# Side-chain replacements in a minibinder against a putative adenylate kinase

The target was a putative adenylate kinase from Euryarchaeota.

Target sequence: MDIALTGTPGTGKTSVANILKRALPDFNVVHLNEFLIDKKLYEGRDEKRDSYMVDVDRLRKEVKRYFKSKEDLIFEGHLSHYLDADLVIVLRTNPKILKKRLESKGYSKEKVRENVEAEALDVILIESLEIHEGKVREINTTNISVLDAAGKVKDIIMGRGDYEPGKIDWSEDFF

Starting binder sequence: QKDEAREEFKELIPEFKEIMRDLVSKGQKKDEKAKIDIDSPFASFFLGGEEKEALELLRELIKKLQ

Here is the predicted structure of the unmutated complex.
């Protein structure tokens, strides 16, 4: 079973994935951003944005090739929903909370704005739903601990609870 | 007044989301290669033409409401 753990930067994906390494020891957790940098699966750097640029079609093909013989994978990262997966779990966080988290991580004003807008406009959810028909689940992480969020991810993997997508609306939280 | 801008913005959100759905559906089949900033996935679709204009309008409305 291959799982994509995705969400806008700042929604808690990495922290949740680190807990899952212990909570789901039979799964291999892959931090996708670290993997792509380590394997040089980027097209170059954008010097103006001080960032790596990634071709998602190349990434999907290379990940599929590299992990072809492995099972029970969790790919953590905001690009993971572009991968082939049996289950896609989207972490969601209130845009005002997300803004504070991204600023504390030292993101530029432009990147903070882009990611806050992306979360408020459901960008990763929309991408996940268009790519992965019937495989998407959502978790609101705004007011729960990382441990509780990891517990909800584990429940989804075990087929427990109601995490159907489309119940989160940030329209009033842009301001 | 901010109340009118809030209502205009709320009316545009569904339209923008539909543009995003259409863009995602088309972007995997176009000749253009999608390059994504590892820290900012929003640029994944080479927003151009009407899509870029729609995003800029939403950003302008957001600025008026801040």
């Amino acid at each position: 079973m291959d799982i994509a753990l995705t969400g806008t930067p700042g929604t808690g994906k990495t922290s949740v994935a680190n807990i899952l390494k212990r909570a789901l020891p039979d799964f291999n957790v892959v931090h996708l951003n670290e993997f792509l940098i380590d394997k040089k699966l980027y097209e170059g750097r954008d010097e103006k944005r001080d960032s790596y640029m990634v071709d998602v079609d190349r990434l999907r093909k290379e990940v599929k090739r590299y992990f072809k013989s492995k099972e029970d994978l969790i790919f953590e990262g905001h690009l993971s929903h572009y991968l082939d997966a049996d289950l896609v779990i989207v972490l969601r966080t209130n845009p005002k909370i997300l803004k504070k988290r991204l600023e504390s991580k030292g993101y530029s004003k432009e990147k903070v704005r882009e990611n806050v807008e992306a979360e408020a406009l459901d960008v990763i959810l929309i991408e996940s739903l268009e790519i992965h028909e019937g495989k998407v689940r959502e978790i609101n992480t705004t007011n729960i601990s990382v441990l509780d969020a990891a517990g909800k991810v584990k429940d989804i993997i075990m087929g427990r609870g109601d995490y159907e997508p489309g119940k989160i609306d940030w329209s009033e939280d842009f301001f | 007044q901010k109340d009118e801008a809030r209502e205009e913005f709320k009316e545009l959100i569904p339209e923008f989301k539909e543009i995003m759905r259409d863009l995602v559906s088309k972007g995997q089949k176009k000749d253009e290669k999608a390059k994504i900033d590892i820290d900012s996935p929003f640029a994944s679709f080479f927003l151009g033409g009407e899509e870029k204009e729609a995003l800029e309008l939403l950003r302008e409305l957001i600025k008026k409401l801040q």

All structures and effects were computed by comparing predicted interfaces, not measured.

## Trial 1

The binder bearing F16W/I38D/R59N/L65I was predicted to engage the target less tightly than the reference, the best design so far (here, the starting binder). No reliable binding mode emerged. Binder I38 had nestled against target N33, L36, I37 and Y52, and binder R59 had formed a salt bridge with target E117. Disturbing either site could have mattered.

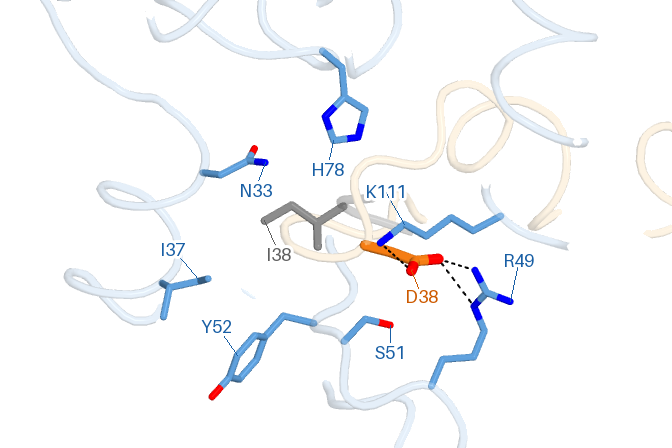
Binder I38D near target N33, I37 and Y52, with the old side chain gray, the new one orange and target residues blue. Only one of the repeated predictions is pictured each time, with dashes for its possible hydrogen bonds; some don't hold up in repeat predictions, and the text doesn't count them.

## Trial 2

What D37N/P41A did was sharply reduce predicted binding. The model could not place this variant with confidence. Asparagine lacked the charge that had paired binder D37 with target R49, and alanine lacked the ring that binder P41 had rested against target P9 and H78. Their effects could not be separated.

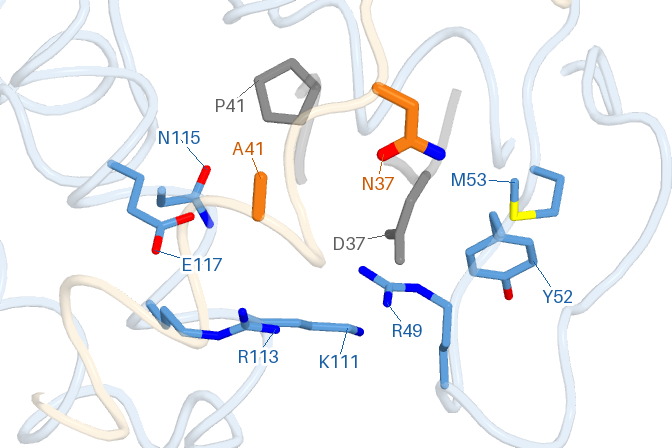
Binder D37N/P41A, overlaid on the reference pose, near target R49, Y52 and M53.

## Trial 3

When A34L/K35V/A43P was introduced, predicted binding improved, and this variant became the reference. Binder A34 had only grazed the target, whereas leucine lay against target V56 and Y82 and made a backbone hydrogen bond with V56. Binder V35 met target M53, where lysine had met E43, and binder P43 made little contact. Nonpolar side chains plausibly secured the binder's short strand along the target's strand.

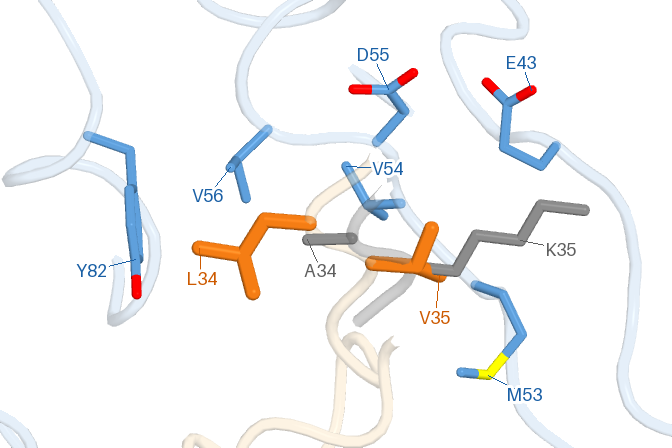
Binder A34L/K35V with target M53, V56 and Y82.

## Trial 4

The binder bearing F9W/D39V was predicted to engage the target far less tightly than the reference. Its position on the target became uncertain. Valine could not reproduce the salt bridge from binder D39 to target K111, and tryptophan may have been too bulky where binder F9 had touched target F175.

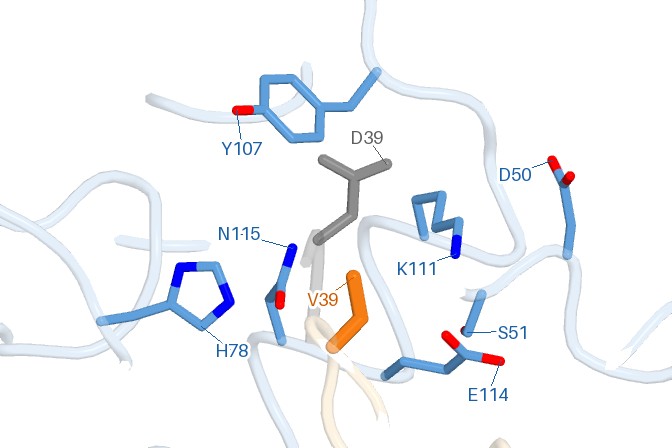
Binder D39V near target S51, K111 and N115.

## Trial 5

R6W/K17F reduced predicted binding. Binder W6 lost the contact that arginine had made with target F175. Binder F17 found target A120, L121, S171 and F174, but gave up lysine's salt bridge with target D122, while binder F9 and F16 also lost contacts. The new hydrophobic packing apparently did not repay these losses.

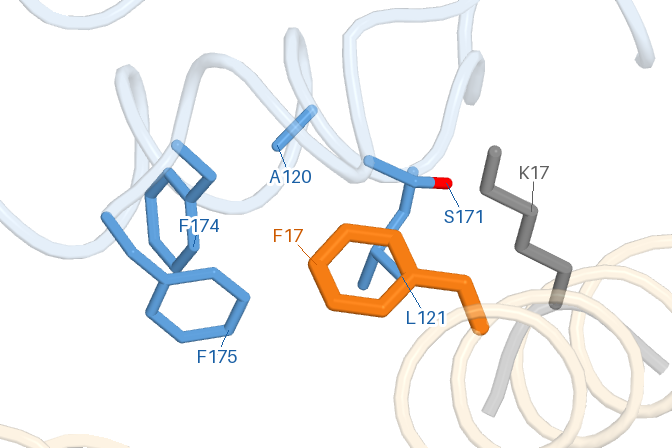
Binder K17F with target A120, L121 and F174, the old binder overlaid on the new pose.

## Trial 6

When F16M/K33M/D39R/S40V was introduced, predicted binding declined. The binder lost salt bridges from K33 to target E43 and from D39 to target K111, along with the hydrogen bond from S40 to target E114. Binder M16 kept target L121 but not V123. Putting arginine near the target's positive K111 may have added repulsion.

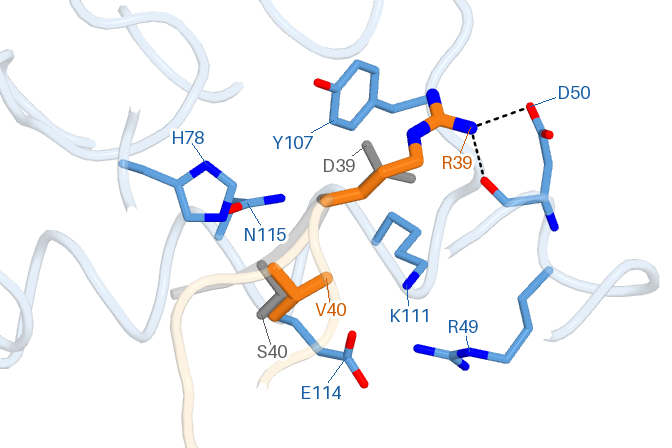
Binder D39R/S40V near target K111, E114 and N115.

## Trial 7

The binder bearing G27Y/D39S/F42V was predicted to engage the target about as tightly as the reference, which stayed in place. Binder Y27 reached target V56, D57 and Y82, where glycine had made no lasting contact. Binder S39 hydrogen-bonded to target S51 but could not form the K111 salt bridge, and binder V42 kept only target A118. Gains and losses may have cancelled.

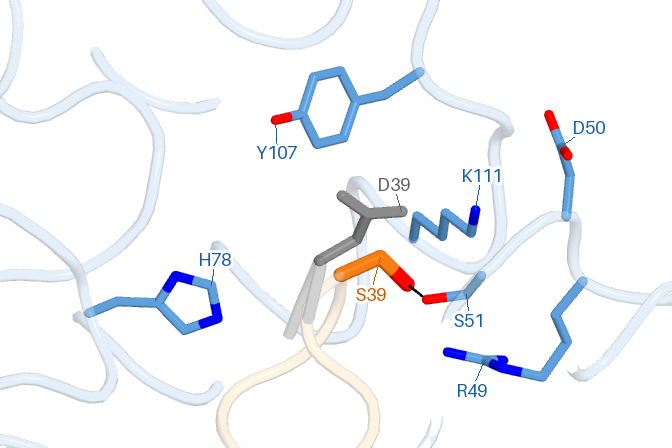
Binder D39S near target S51, H78 and K111.

## Trial 8

What R6F/L34W/I36E/D37L did was weaken predicted binding. No dependable complex was obtained. Binder I36 had occupied a largely hydrophobic patch formed by target V56, L79 and Y82, probably a costly place for a charge. Leucine at binder position 37 also could not supply aspartate's side-chain hydrogen bond to target S51.

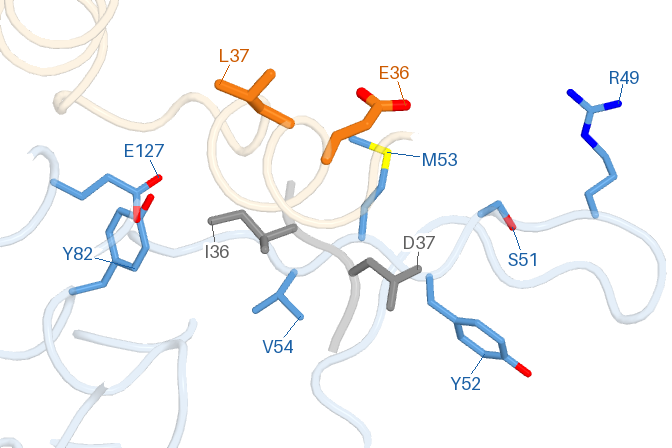
Binder I36E/D37L near target S51, V54 and Y82.

## Trial 9

With G27Y/Q28V/I36V, predicted binding improved, giving a new reference. Binder Y27 again added contacts with target V56 and D57, this time with binder D39 and F42 intact, and binder K30 paired with target D57. Binder V28 retained target I131. The smaller binder V36 let go of target Y82 but kept V56, L79 and the backbone bond to V54. The tyrosine was a plausible contributor, though it was never tested alone.

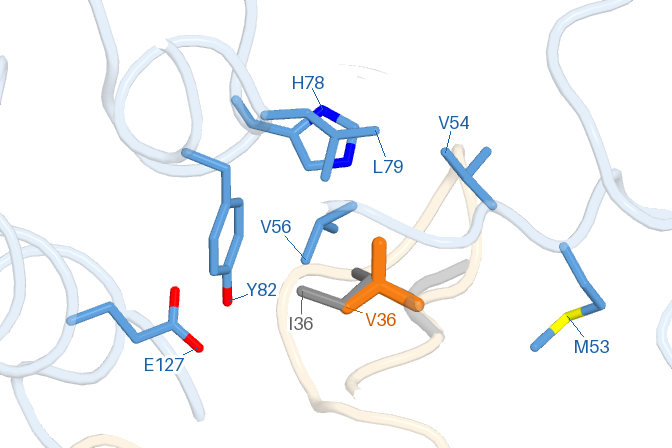
Binder I36V with target V54, V56 and L79.

## Trial 10

The binder bearing K10L/V28I/F45D/F46R was predicted to engage the target more tightly and took over as the reference. Binder L10 settled against target S171 and E172, where lysine had only brushed E172. Binder I28 reached target E130 as well as I131, and binder K17 gained a salt bridge with target D169. Binder positions 45 and 46 had no persistent target contact before or after, so any contribution from them was unexplained.

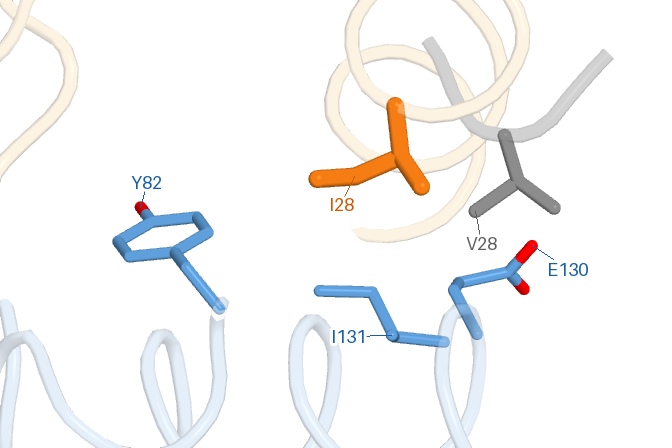
Binder V28I with target E130 and I131, the old binder overlaid on the new pose.

## Trial 11

V24F/Y27K/V36Q left predicted binding essentially as it was, and was not kept. Binder F24 spread across target Y82, E127, E130 and I131, perhaps compensating for the loss of binder Y27's hydrogen bond to target E127. Binder Q36 preserved the strand pairing and hydrogen-bonded to target Y82, suggesting that this site could accept a neutral polar group.

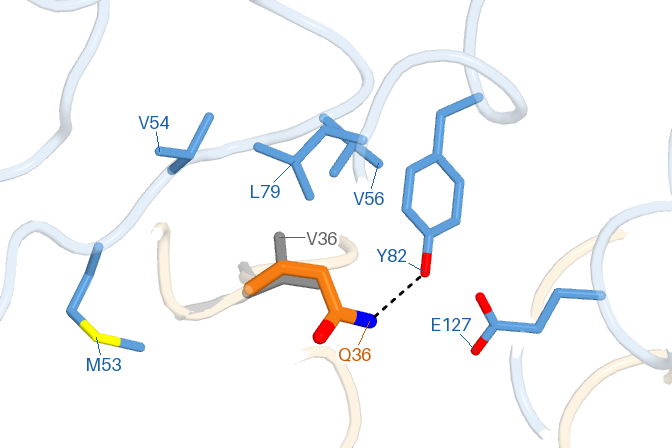
Binder V36Q with target V54, L79 and Y82.

## Trial 12

When F9A/F16L/I38A/P41T was introduced, predicted binding held steady, and the reference was retained. Binder A9 lost target F174, and binder L16 remained marginal. Binder A38 shed most of isoleucine's packing yet kept the backbone bonds to target Y52 and H78, suggesting that the main chain mattered more here. Binder T41 preserved proline's contacts and added hydrogen bonds to target N115.

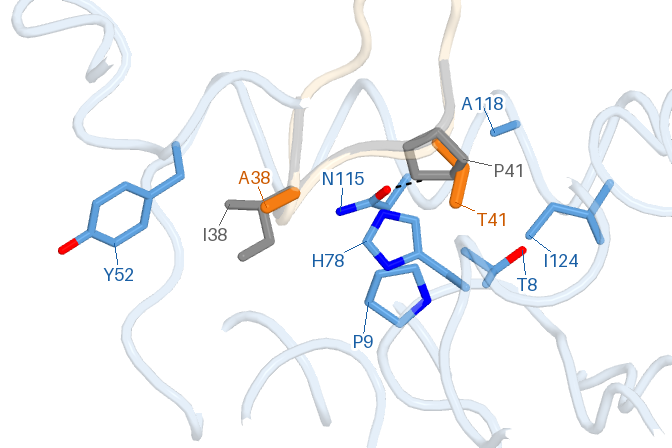
Binder P41T/I38A with target P9, Y52, H78 and N115.

## Trial 13

The binder bearing F16L/K30D/D37S/I38A was predicted to engage the target more tightly, and became the reference. Binder L16 now sat against target L121, while binder D30 stayed clear of the target. Binder S37 gave up the salt bridge with target R49 but kept the hydrogen bond to S51 and gained a backbone bond to H78. That salt bridge therefore appeared dispensable, and small residues at binder positions 37 and 38 may have helped the backbone seat itself.

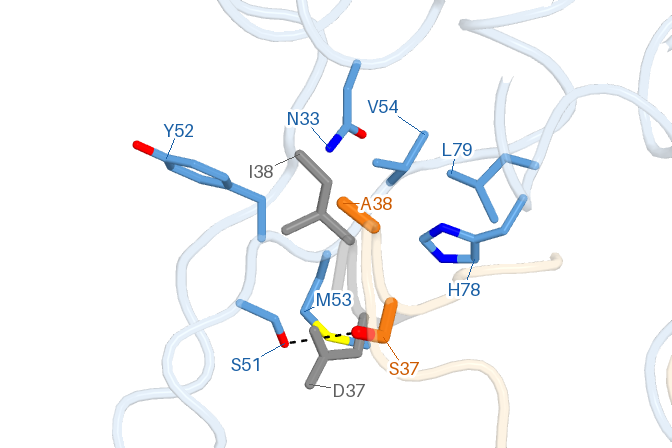
Binder I38A/D37S with target S51, Y52 and H78.

## Trial 14

What M20L/S25K/D39S did was reduce predicted binding. Binder L20 added a contact with target I126, but binder K25 lost serine's hydrogen bond to target E130. Binder S39 only skimmed the target, without the K111 salt bridge. Since D39S had also appeared in the neutral trial 7, its cost probably depended on the accompanying residues.

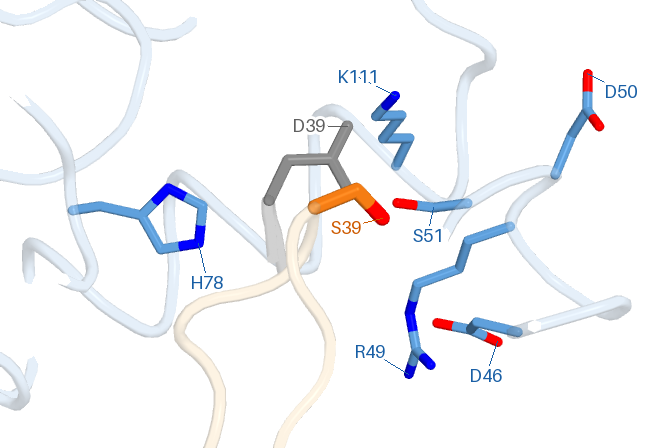
Binder D39S near target S51, H78 and K111.

## Trial 15

When V24A/I28V was introduced, predicted binding improved, and the reference moved to this variant. Both side chains shrank: binder A24 lost target I126 and binder V28 lost target Y82. Elsewhere, binder M20, R21 and Y27 gained target V123, E130 and V56, respectively. Less bulk may have let the helix settle differently, but polar contacts were also lost, so the gain was not clearly explained.

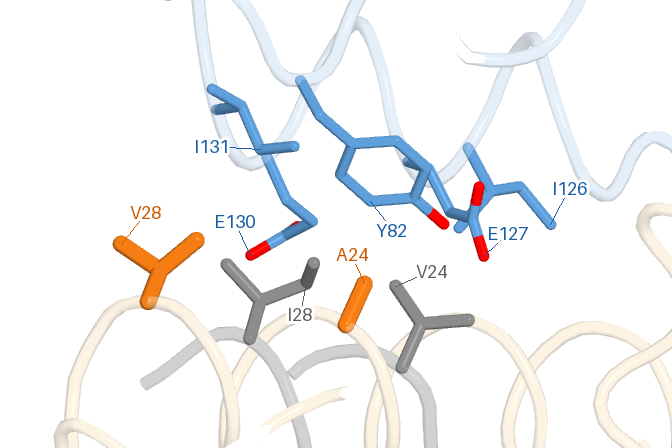
Binder I28V/V24A with target E127, E130 and I131.

## Trial 16

The binder bearing I13A/F42K was predicted to engage the target far less tightly than the reference. No convincing docked arrangement remained. Binder I13 had touched target F174, and binder F42 had covered target E114, E117 and A118. Removing both hydrophobic side chains may have cost more than lysine could recover from the nearby glutamates.

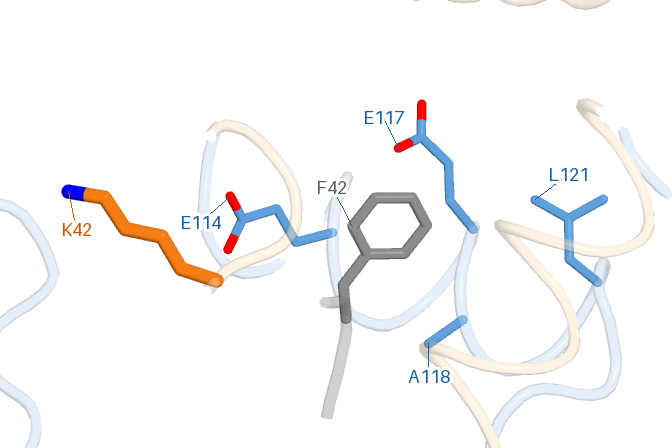
Binder F42K, overlaid on the reference pose, near target E114, E117 and A118.

## Trial 17

V36L/A38D/D39L/F42D lowered predicted binding. Binder L36 reached target Y82, and binder D38 hydrogen-bonded to target N33, so aspartate at 38 did not by itself explain the uncertain complex of trial 1. However, binder L39 lost the salt bridge with target K111. Binder D42 paired with target R49 but sat close to the target's negative E114, a likely source of repulsion.

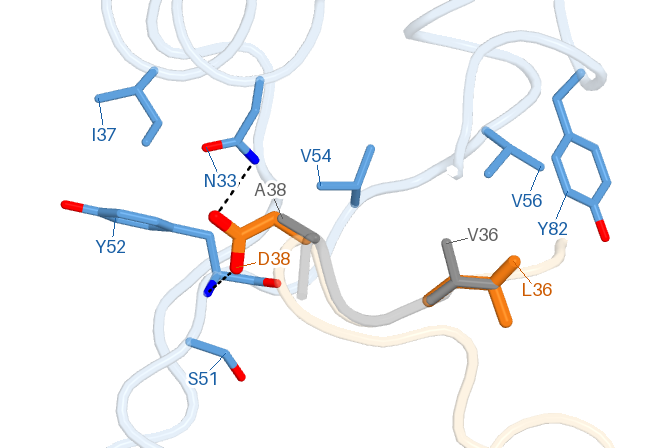
Binder A38D/V36L with target N33, Y52 and Y82.

## Trial 18

When K17F/A38S/I62Y/Q66F was introduced, predicted binding declined steeply. The model gave no trustworthy placement. Phenylalanine removed the salt bridges from binder K17 to target D122 and D169, echoing trial 5. Larger rings at binder positions 62 and 66 may also have crowded target F174 and F175.

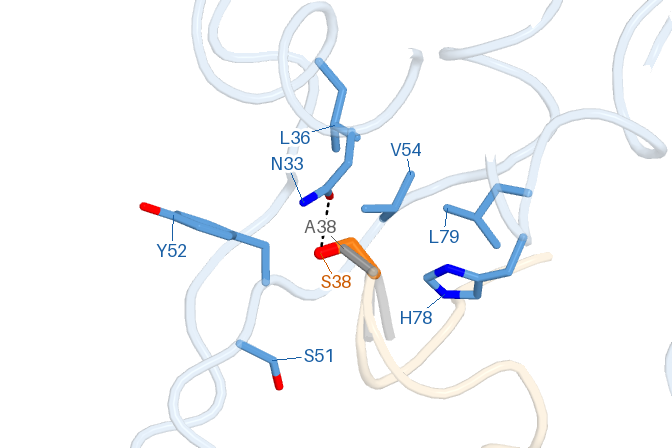
Binder A38S near target N33, Y52 and H78.

## The resulting design

The best design came from trial 15 and combined the changes kept in trials 3, 9, 10, 13 and 15. It was predicted to bind far better than the starting binder, with a confidently modelled interface.

Final binder sequence: QKDEAREEFLELIPELKEIMRDLASKYVKDDEKLVVSADSPFPSDRLGGEEKEALELLRELIKKLQ

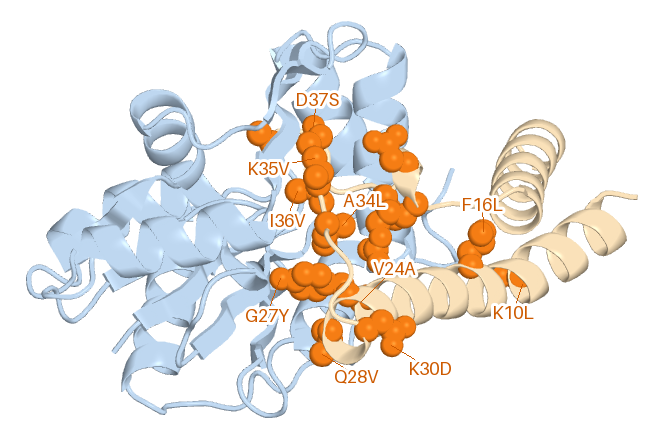
The final complex, with the target pale blue, the binder pale orange and side chains differing from the start as orange spheres.

## What the predictions favored

Because replacements always came in groups, these preferences are inferences.

The predictions favored a binder strand whose backbone paired with target Y52, V54 and V56. Nonpolar side chains suited binder positions 34 to 36, facing target M53, V56, L79 and Y82, followed by a small hydrogen-bonding serine at 37 and an alanine at 38. Glutamine was tolerated at 36, whereas glutamate appeared only in a weaker variant.

In the adjoining binder loop, the predictions favored aspartate at 39 opposite target K111, serine at 40 for target E114, proline or threonine at 41 against target P9 and H78, and a hydrophobic residue at 42 over target A118.

Along the binder's first helix, they favored lysine at 17 for target D122 and D169, tyrosine at 27 over target V56 and D57, and compact side chains at 24 and 28, although phenylalanine was tolerated at 24. Hydrophobic binder residues 9, 13, 62 and 65 covered target F174 and F175, and leucine at 16 met target L121.

The changes to avoid, judging from the variants predicted to be weaker, were phenylalanine at binder position 17, a hydrophobic or positive residue at 39, either charge at 42, and larger aromatic rings facing the target's terminal phenylalanines.